# Designing a minibinder against an Immunity protein 35 domain

The target is an Immunity protein 35 domain-containing protein from Streptomycetaceae; the sequence here may be just one domain of it.

Target sequence: MREQDEALQAAAAFLARSQRDTEPPLAIDTELVRESNGLLIVPYNSVQYLASREAREQLLDCWPILVDLERGDVRFGTLEERHLWKNTSA

Starting binder, a helical miniprotein of 87 residues: HPSALSAIYMARVKRLVEVFKELGIKLESEKDKEDAFLLAALASGLDSPKEIEKAASKILNKKGSKVPPKELIEAVENFLEELAAER

The two are predicted to dock like this:
Amino acid sequence: MREQDEALQAAAAFLARSQRDTEPPLAIDTELVRESNGLLIVPYNSVQYLASREAREQLLDCWPILVDLERGDVRFGTLEERHLWKNTSA
Amino acid sequence: HPSALSAIYMARVKRLVEVFKELGIKLESEKDKEDAFLLAALASGLDSPKEIEKAASKILNKKGSKVPPKELIEAVENFLEELAAER
């Protein structure tokens, strides 16, 4: 079993326990999961946005879950950390 | 169901209208509001700075605004930080 699979499961569990009942249903955007600099970058958004890709269904404060691949620590990223997940190549 | 997302969208658009208004940019049509929301969505996601700047410039050109694209993007990013602070 790959190390990434374990990290992704940890991110999914973290998301599930972090979701509030008053929020729309959330899910991981598995197509955009990627590894960088010892972190697994796990984007997430509303289930409806992930199905439709309609911009108006996108939640604007769902910054990626970051999993430290060595230590297993799981947390949400912040906007100040956007250099960790934004595409920077031309 | 979809009604919760519609309410969130409308509240976010209402706030974006005020952000743009403070820069002297009026979002008059529904298309203008959708374009502003798209800019915010690009800024909040994985998209490159080039794609974000292109979207900002398109809005500014359509509205005949002389606001630099960077200034609009910074205002939108400040709005996103406010959202994060509120939950």
């Amino acid at each position: 079993m790959r190390e990434q699979d374990e990290a992704l499961q940890a991110a999914a569990a973290f998301l599930a326990r972090s979701q509030r009942d008053t929020e729309p249903p959330l899910a991981i955007d598995t197509e955009l999961v990627r590894e960088s600099n010892g972190l697994l970058i796990v984007p997430y958004n509303s289930v409806q946005y992930l199905a439709s890709r309609e911009a108006r269904e996108q939640l604007l404060d769902c910054w990626p879950i970051l999993v430290d691949l060595e230590r297993g620590d799981v947390r949400f990223g912040t906007l100040e950390e956007r250099h960790l997940w934004k595409n920077t190549s031309a | 169901h979809p009604s919760a997302l519609s309410a969130i969208y409308m509240a976010r658009v209402k706030r974006l209208v005020e952000v743009f208004k403070e820069l002297g940019i009026k979002l008059e049509s529904e298309k203008d509001k959708e374009d502003a929301f798209l800019l915010a969505a690009l800024a909040s996601g994985l998209d490159s700075p080039k794609e974000i700047e292109k979207a900002a410039s398109k809005i500014l050109n359509k509205k005949g605004s002389k606001v630099p694209p960077k200034e609009l993007i910074e205002a939108v990013e400040n709005f996103l930080e406010e959202l994060a602070a509120e939950r």

The site spreads around a target loop bearing Leu59, Leu60, Asp61 and Trp63. Binder helix 1 lies against target Pro24 and Leu59, while helices 2 and 4 share target Leu60. The binder loop after helix 2 reaches target Trp85 and Asn87.

All structures and binding effects here are computational predictions, not experimental measurements. Mutations are always in the binder, and each variant is made from the template, the best design so far.

## 1. Positions 37 and 44

Mutating phenylalanine 37 to tyrosine and serine 44 to methionine is predicted to improve binding. Tyr37 keeps the ring's contacts with target Ala55, Arg56 and Leu60 and adds a hydrogen bond to the Gln58 backbone. Met44 reaches beyond target Leu60 to Cys62 and Trp63. Either mutation could be responsible, and both enter the template.

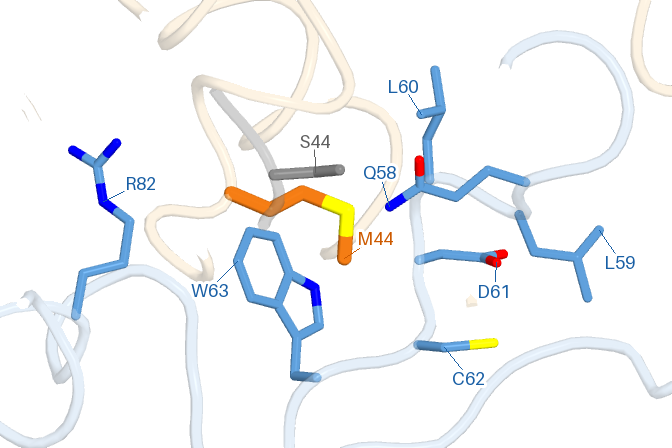
Serine 44 to methionine near target Leu60, Cys62 and Trp63, with the old side chain gray, the new one orange and target residues blue. Here and below, any dashes link polar atoms that lie close in one sampled model; the text counts only contacts that most of the models share.

## 2. Positions 40, 50 and 87

Changing alanine 40 to isoleucine, lysine 50 to methionine and arginine 87 to glutamate is expected to make binding far weaker. The variant cannot be placed reliably on the target, so explanations are tentative. Arg87 pairs with target Glu23 and touches Asp61, acids that might repel a glutamate. The template stays.

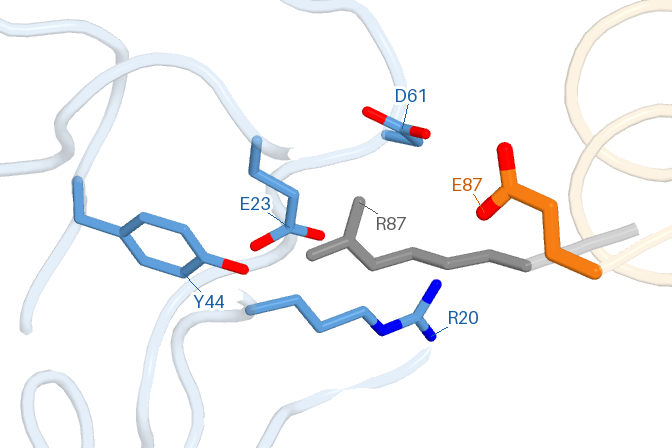
Arginine 87 to glutamate, overlaid on the template's pose, near target Arg20, Glu23 and Asp61.

## 3. Position 44

Upon mutation of methionine 44 to lysine, the complex is predicted to form less readily. Lysine still touches target Leu60 and Trp63 and hydrogen-bonds to the Cys62 backbone, but the backbone bond to target Trp85 disappears. Placing a charge among these nonpolar groups plausibly costs more than the new bond repays. Met44 remains.

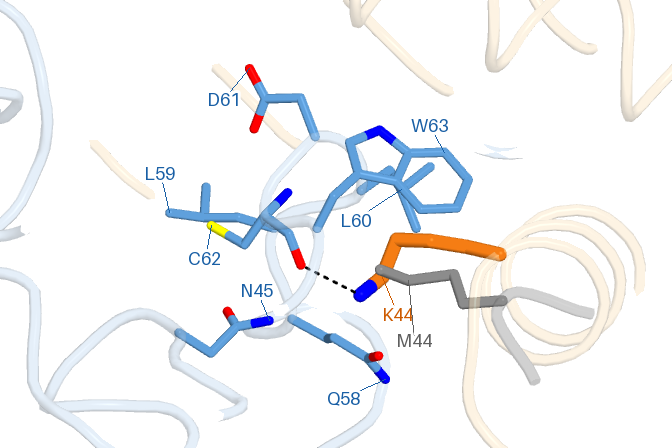
Methionine 44 to lysine beside target Leu60, Cys62 and Trp63.

## 4. Positions 34, 45 and 80

Mutating glutamate 34 to tryptophan, glycine 45 to glutamine and leucine 80 to phenylalanine is predicted to impair binding severely. No trustworthy bound structure emerges. Losing Glu34's salt bridge to target Arg56, restricting a glycine turn or crowding target Trp63 could each contribute. None is kept.

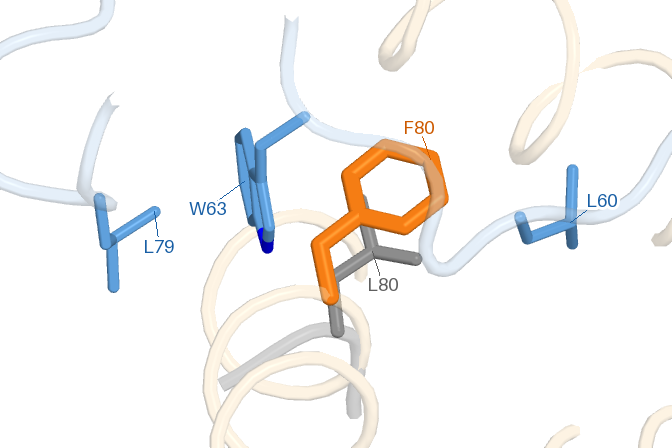
Leucine 80 to phenylalanine near target Leu60, Trp63 and Leu79.

## 5. Positions 46, 79 and 80

Changing leucine 46 to valine, phenylalanine 79 to arginine and leucine 80 to phenylalanine is expected to weaken binding greatly. The shorter Val46 touches target Leu32 and Trp85 but loses Pro64. Arg79 finds no lasting partner, and position 80 shifts from target Trp63 to Leu60. Since Phe79 hardly meets the target, replacing it may instead disturb the binder's own packing. The template is unchanged.

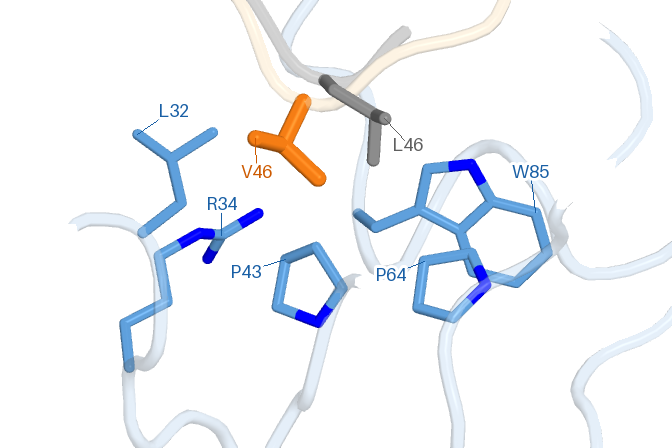
Leucine 46 to valine among target Leu32, Pro64 and Trp85.

## 6. Positions 44, 46 and 47

Upon mutation of methionine 44 to alanine, leucine 46 to tyrosine and aspartate 47 to alanine, the complex is expected to form more readily. Tyr46 spreads across target Leu32, Pro43 and Trp85, a nonpolar patch that seems suited to a ring. Ala44 retains only target Leu60, so a long side chain appears dispensable here. Ala47, replacing an acid without a stable target partner, grazes target Lys86 and Asn87. The contributions cannot be separated, and all three enter the template.

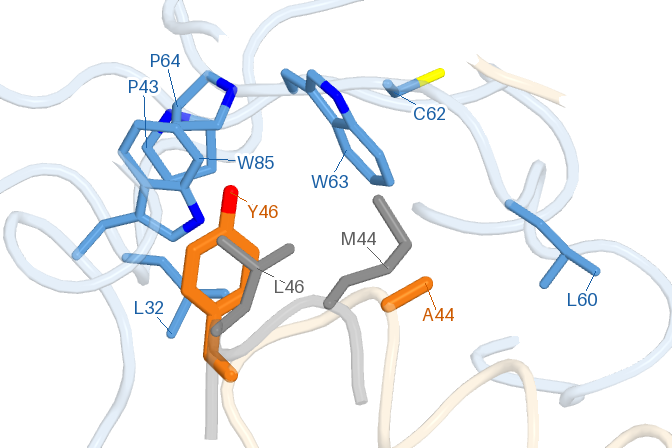
Leucine 46 to tyrosine and methionine 44 to alanine with target Leu32, Pro43, Leu60 and Trp85.

## 7. Positions 5, 43 and 77

Mutating leucine 5 to glutamate, alanine 43 to serine and glutamate 77 to serine greatly harms predicted binding. Glu5 hydrogen-bonds to target Ser46 but gives up leucine's contacts with target Glu57 and Leu59. Ser43 gains backbone bonds to target Arg82 and Lys86, while position 77 remains peripheral. Lost nonpolar packing at position 5 is a plausible cause. The variant is set aside.

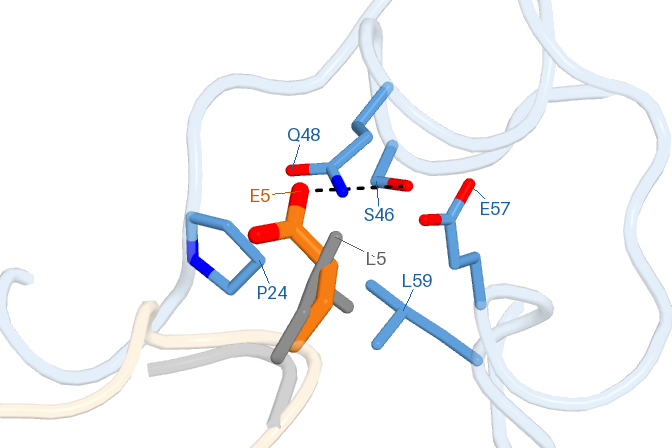
Leucine 5 to glutamate near target Pro24, Ser46, Gln48 and Leu59.

## 8. Position 43

Changing alanine 43 to tyrosine is expected to make binding tighter. Alanine only brushes target Lys86, whereas tyrosine lies against target Leu79 and Arg82. The backbones of binder residues 42, 43 and 45 now hydrogen-bond to that arginine, and Tyr46 pairs its backbone with that of target Asn87. The ring may both cover nonpolar surface and steady the arginine at the end of helix 2. Tyr43 joins the template.

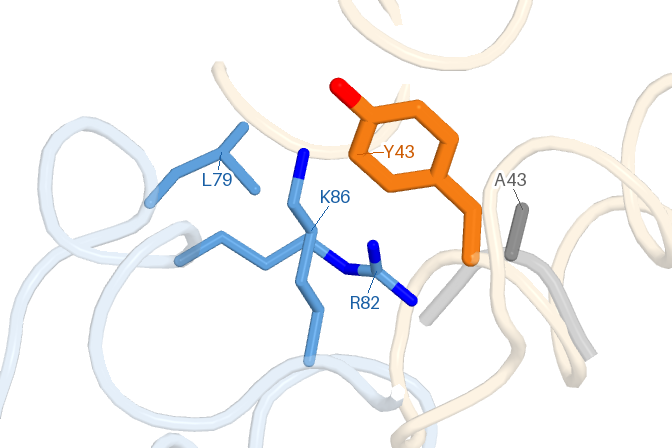
Alanine 43 to tyrosine beside target Leu79, Arg82 and Lys86.

## 9. Positions 9 and 12

Upon mutation of tyrosine 9 to glutamate and arginine 12 to asparagine, the complex is predicted to form less readily. Glu9 touches target Arg56, as tyrosine does, without gaining a salt bridge. Asn12 contacts target Leu60 but loses arginine's salt bridge to Asp61, which may explain the decline. The template stays.

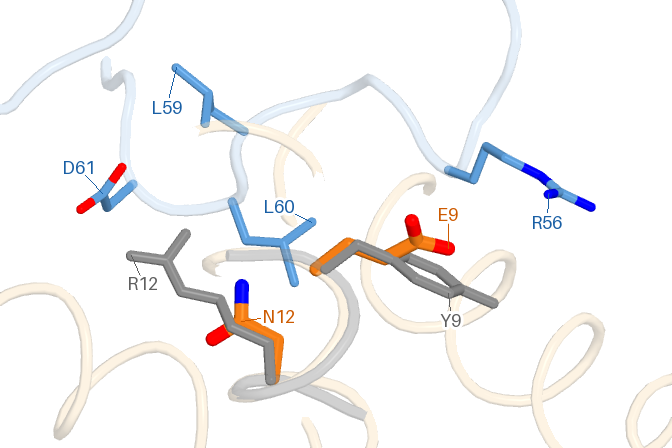
Arginine 12 to asparagine and tyrosine 9 to glutamate near target Arg56, Leu60 and Asp61.

## 10. Positions 8, 34 and 87

Mutating isoleucine 8 to valine, glutamate 34 to lysine and arginine 87 to asparagine severely impairs modelled binding. Val8 loses target Pro24 and scarcely reaches Leu59. Lys34 brings positive charge near target Arg56, and binder Asn87 hydrogen-bonds to target Asp61 but lacks a complementary charge. Poorer packing and electrostatics may add up. None is retained.

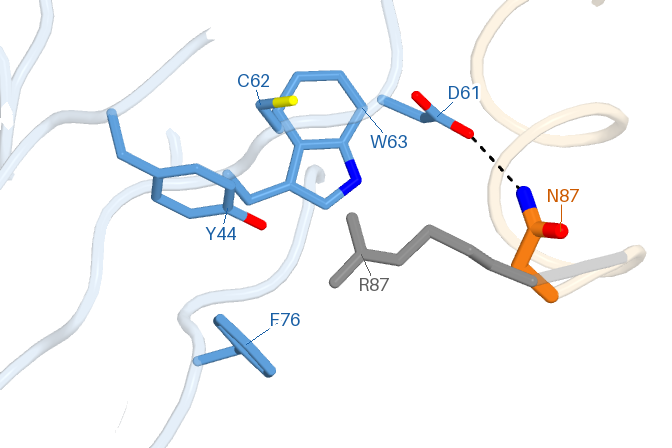
Arginine 87 to asparagine near target Tyr44, Asp61 and Trp63.

## 11. Positions 44, 46 and 80

Changing alanine 44 to serine, tyrosine 46 to proline and leucine 80 to valine is predicted to make binding much weaker. Pro46 preserves the backbone bonds to target Asn87 but loses the ring's packing against target Leu32, Pro43, Pro64 and Trp85. Ser44 makes only glancing contacts, and both it and Val80 lose target Leu60. Those backbone bonds apparently cannot compensate for so much lost packing. The template stands.

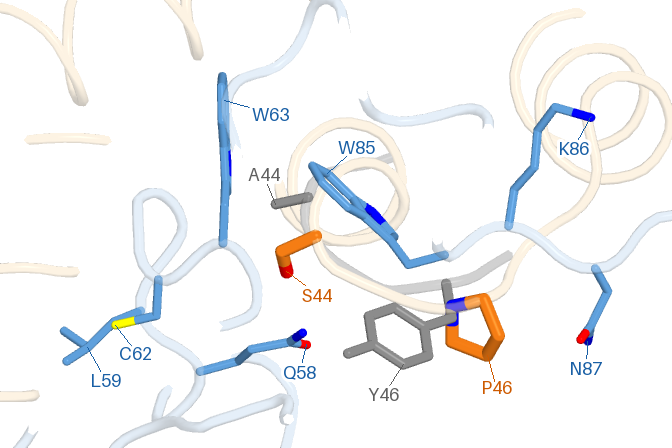
Tyrosine 46 to proline and alanine 44 to serine with target Trp63, Trp85 and Asn87.

## 12. Positions 12, 84 and 87

Upon mutation of arginine 12 to leucine, alanine 84 to leucine and arginine 87 to lysine, the complex is expected to form far less readily. Leu84 packs against target Trp63, and Lys87 bonds to target Glu23 and Tyr44. However, position 12 again loses its salt bridge to target Asp61, and binder Leu42 and Gly45 release target Arg82. These losses seem to outweigh the gains, and the variant is dropped.

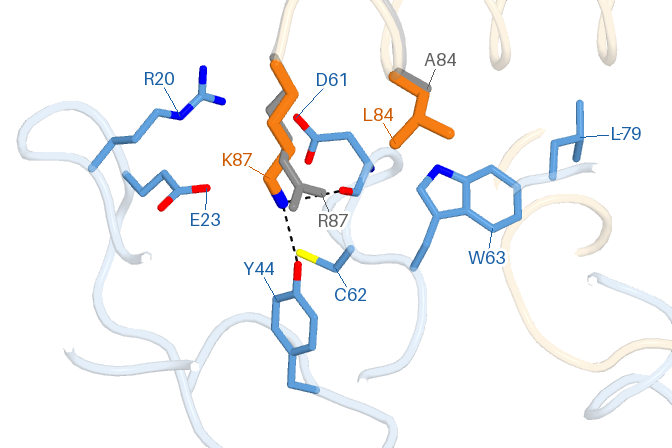
Arginine 87 to lysine and alanine 84 to leucine near target Glu23, Tyr44, Asp61 and Trp63.

## 13. Position 81

Mutating glutamate 81 to aspartate is predicted to impair binding. Both residues touch target Leu79, and aspartate even avoids the nearby negative charge of target Glu80, so the contacts do not explain the result. Aspartate's lower helix propensity might matter in helix 4. Glu81 stays.

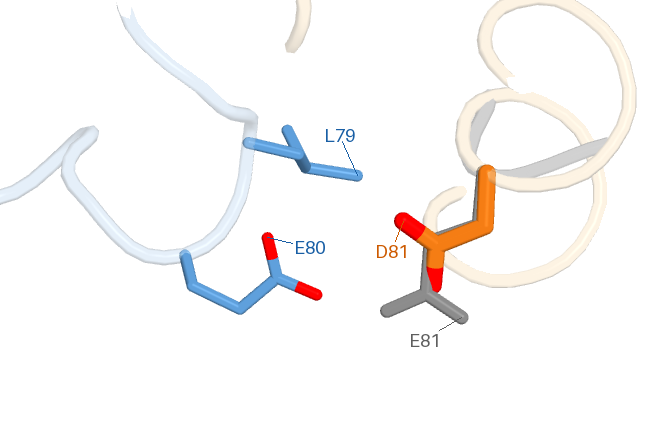
Glutamate 81 to aspartate beside target Leu79 and Glu80.

## 14. Positions 37 and 87

Changing tyrosine 37 to valine and arginine 87 to aspartate is expected to weaken binding greatly. Val37 merely grazes target Ala55, losing Arg56, Leu60 and the hydrogen bond to Gln58. Asp87 sets a negative charge beside target Asp61, where arginine bonds to the backbone. Both look costly, and neither is kept.

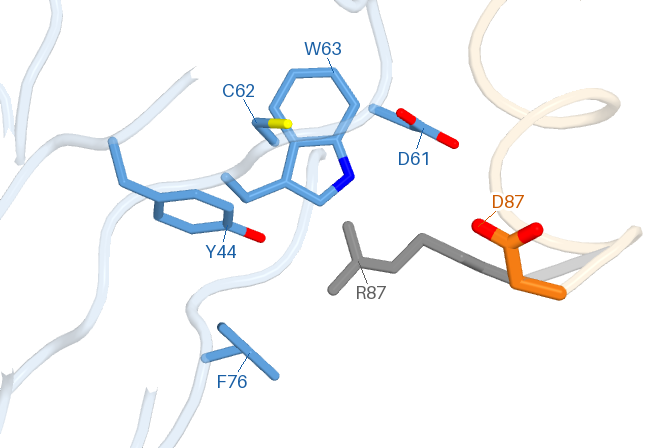
Arginine 87 to aspartate near target Tyr44, Asp61 and Trp63.

## 15. Positions 40, 43 and 83

Upon mutation of alanine 40 to aspartate, tyrosine 43 to isoleucine and leucine 83 to methionine, the complex is predicted to form much less readily. Asp40 presses a charge against target Leu60, while Met83 withdraws from it. Ile43 gains a backbone bond to target Lys86 but loses Leu79 and Arg82, suggesting that a branched side chain cannot stand in for the ring. Any of these could hurt, and the template is unchanged.

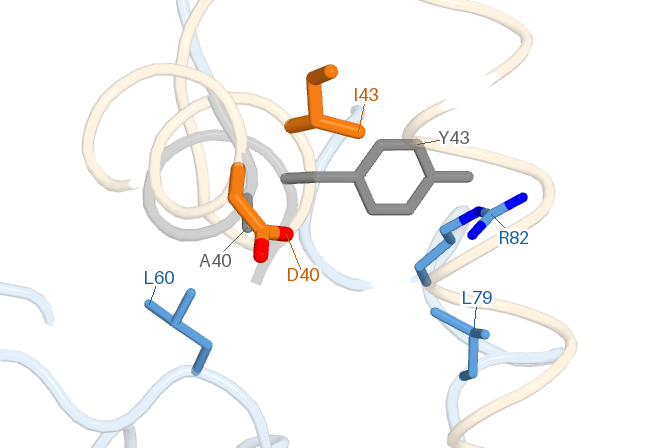
Tyrosine 43 to isoleucine and alanine 40 to aspartate with target Leu60, Leu79 and Arg82.

## 16. Positions 46, 47 and 77

Mutating tyrosine 46 to leucine, alanine 47 to methionine and glutamate 77 to asparagine severely impairs computed binding. Leu46 retains target Leu32 and Trp85 but misses Pro43 and Pro64, and binder Leu42 and Gly45 lose their bonds to target Arg82. Contacts at positions 47 and 77 are unchanged, which implicates the missing ring without isolating it. The template stays.

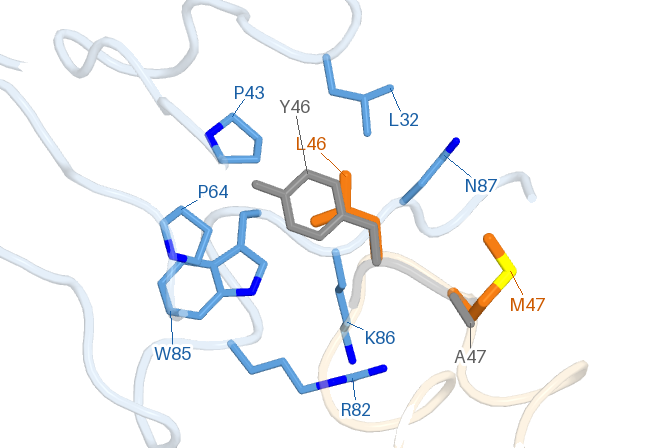
Tyrosine 46 to leucine and alanine 47 to methionine among target Leu32, Pro43, Pro64, Arg82 and Trp85.

## What the target wants from a binder

The best design is variant 8, predicted to bind far better than the start. It carries Tyr37, Tyr43, Ala44, Tyr46 and Ala47.

Final sequence: HPSALSAIYMARVKRLVEVFKELGIKLESEKDKEDAYLLAALYAGYASPKEIEKAASKILNKKGSKVPPKELIEAVENFLEELAAER

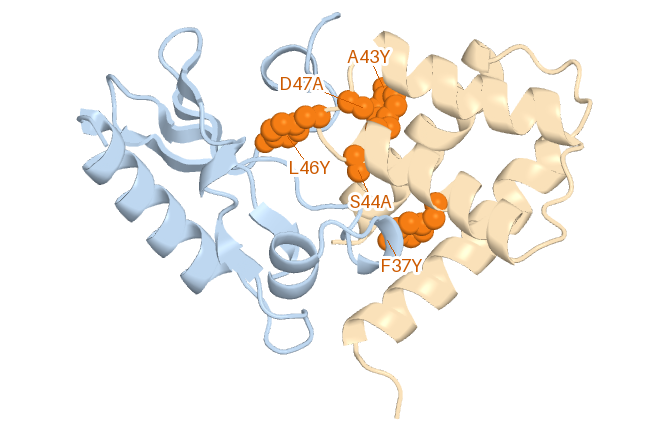
The final complex, with the target pale blue, the binder pale orange and side chains that differ from the start as orange spheres.

The predictions favor tyrosines along helix 2 and the following loop: Tyr37 beside target Leu60 and the Gln58 backbone, Tyr43 on target Leu79 and Arg82, and Tyr46 on the patch around target Trp85. Only Tyr43 shows its benefit in isolation. Nearby, the binder backbone hydrogen-bonds to target Arg82 and Asn87.

They also favor nonpolar cover for target Leu59, Leu60 and Trp63, supplied by binder Leu5, Ile8, Ala44, Leu80 and Leu83, together with binder Arg12 and Arg87 beside target Asp61.

Single mutations argue against lysine at binder position 44 and aspartate at 81. Less certainly, because the mutations come in groups, the predictions disfavor removing the tyrosine rings, phenylalanine at 80, acids at 5, 40 or 87, and breaking the salt bridge from binder Arg12 to target Asp61.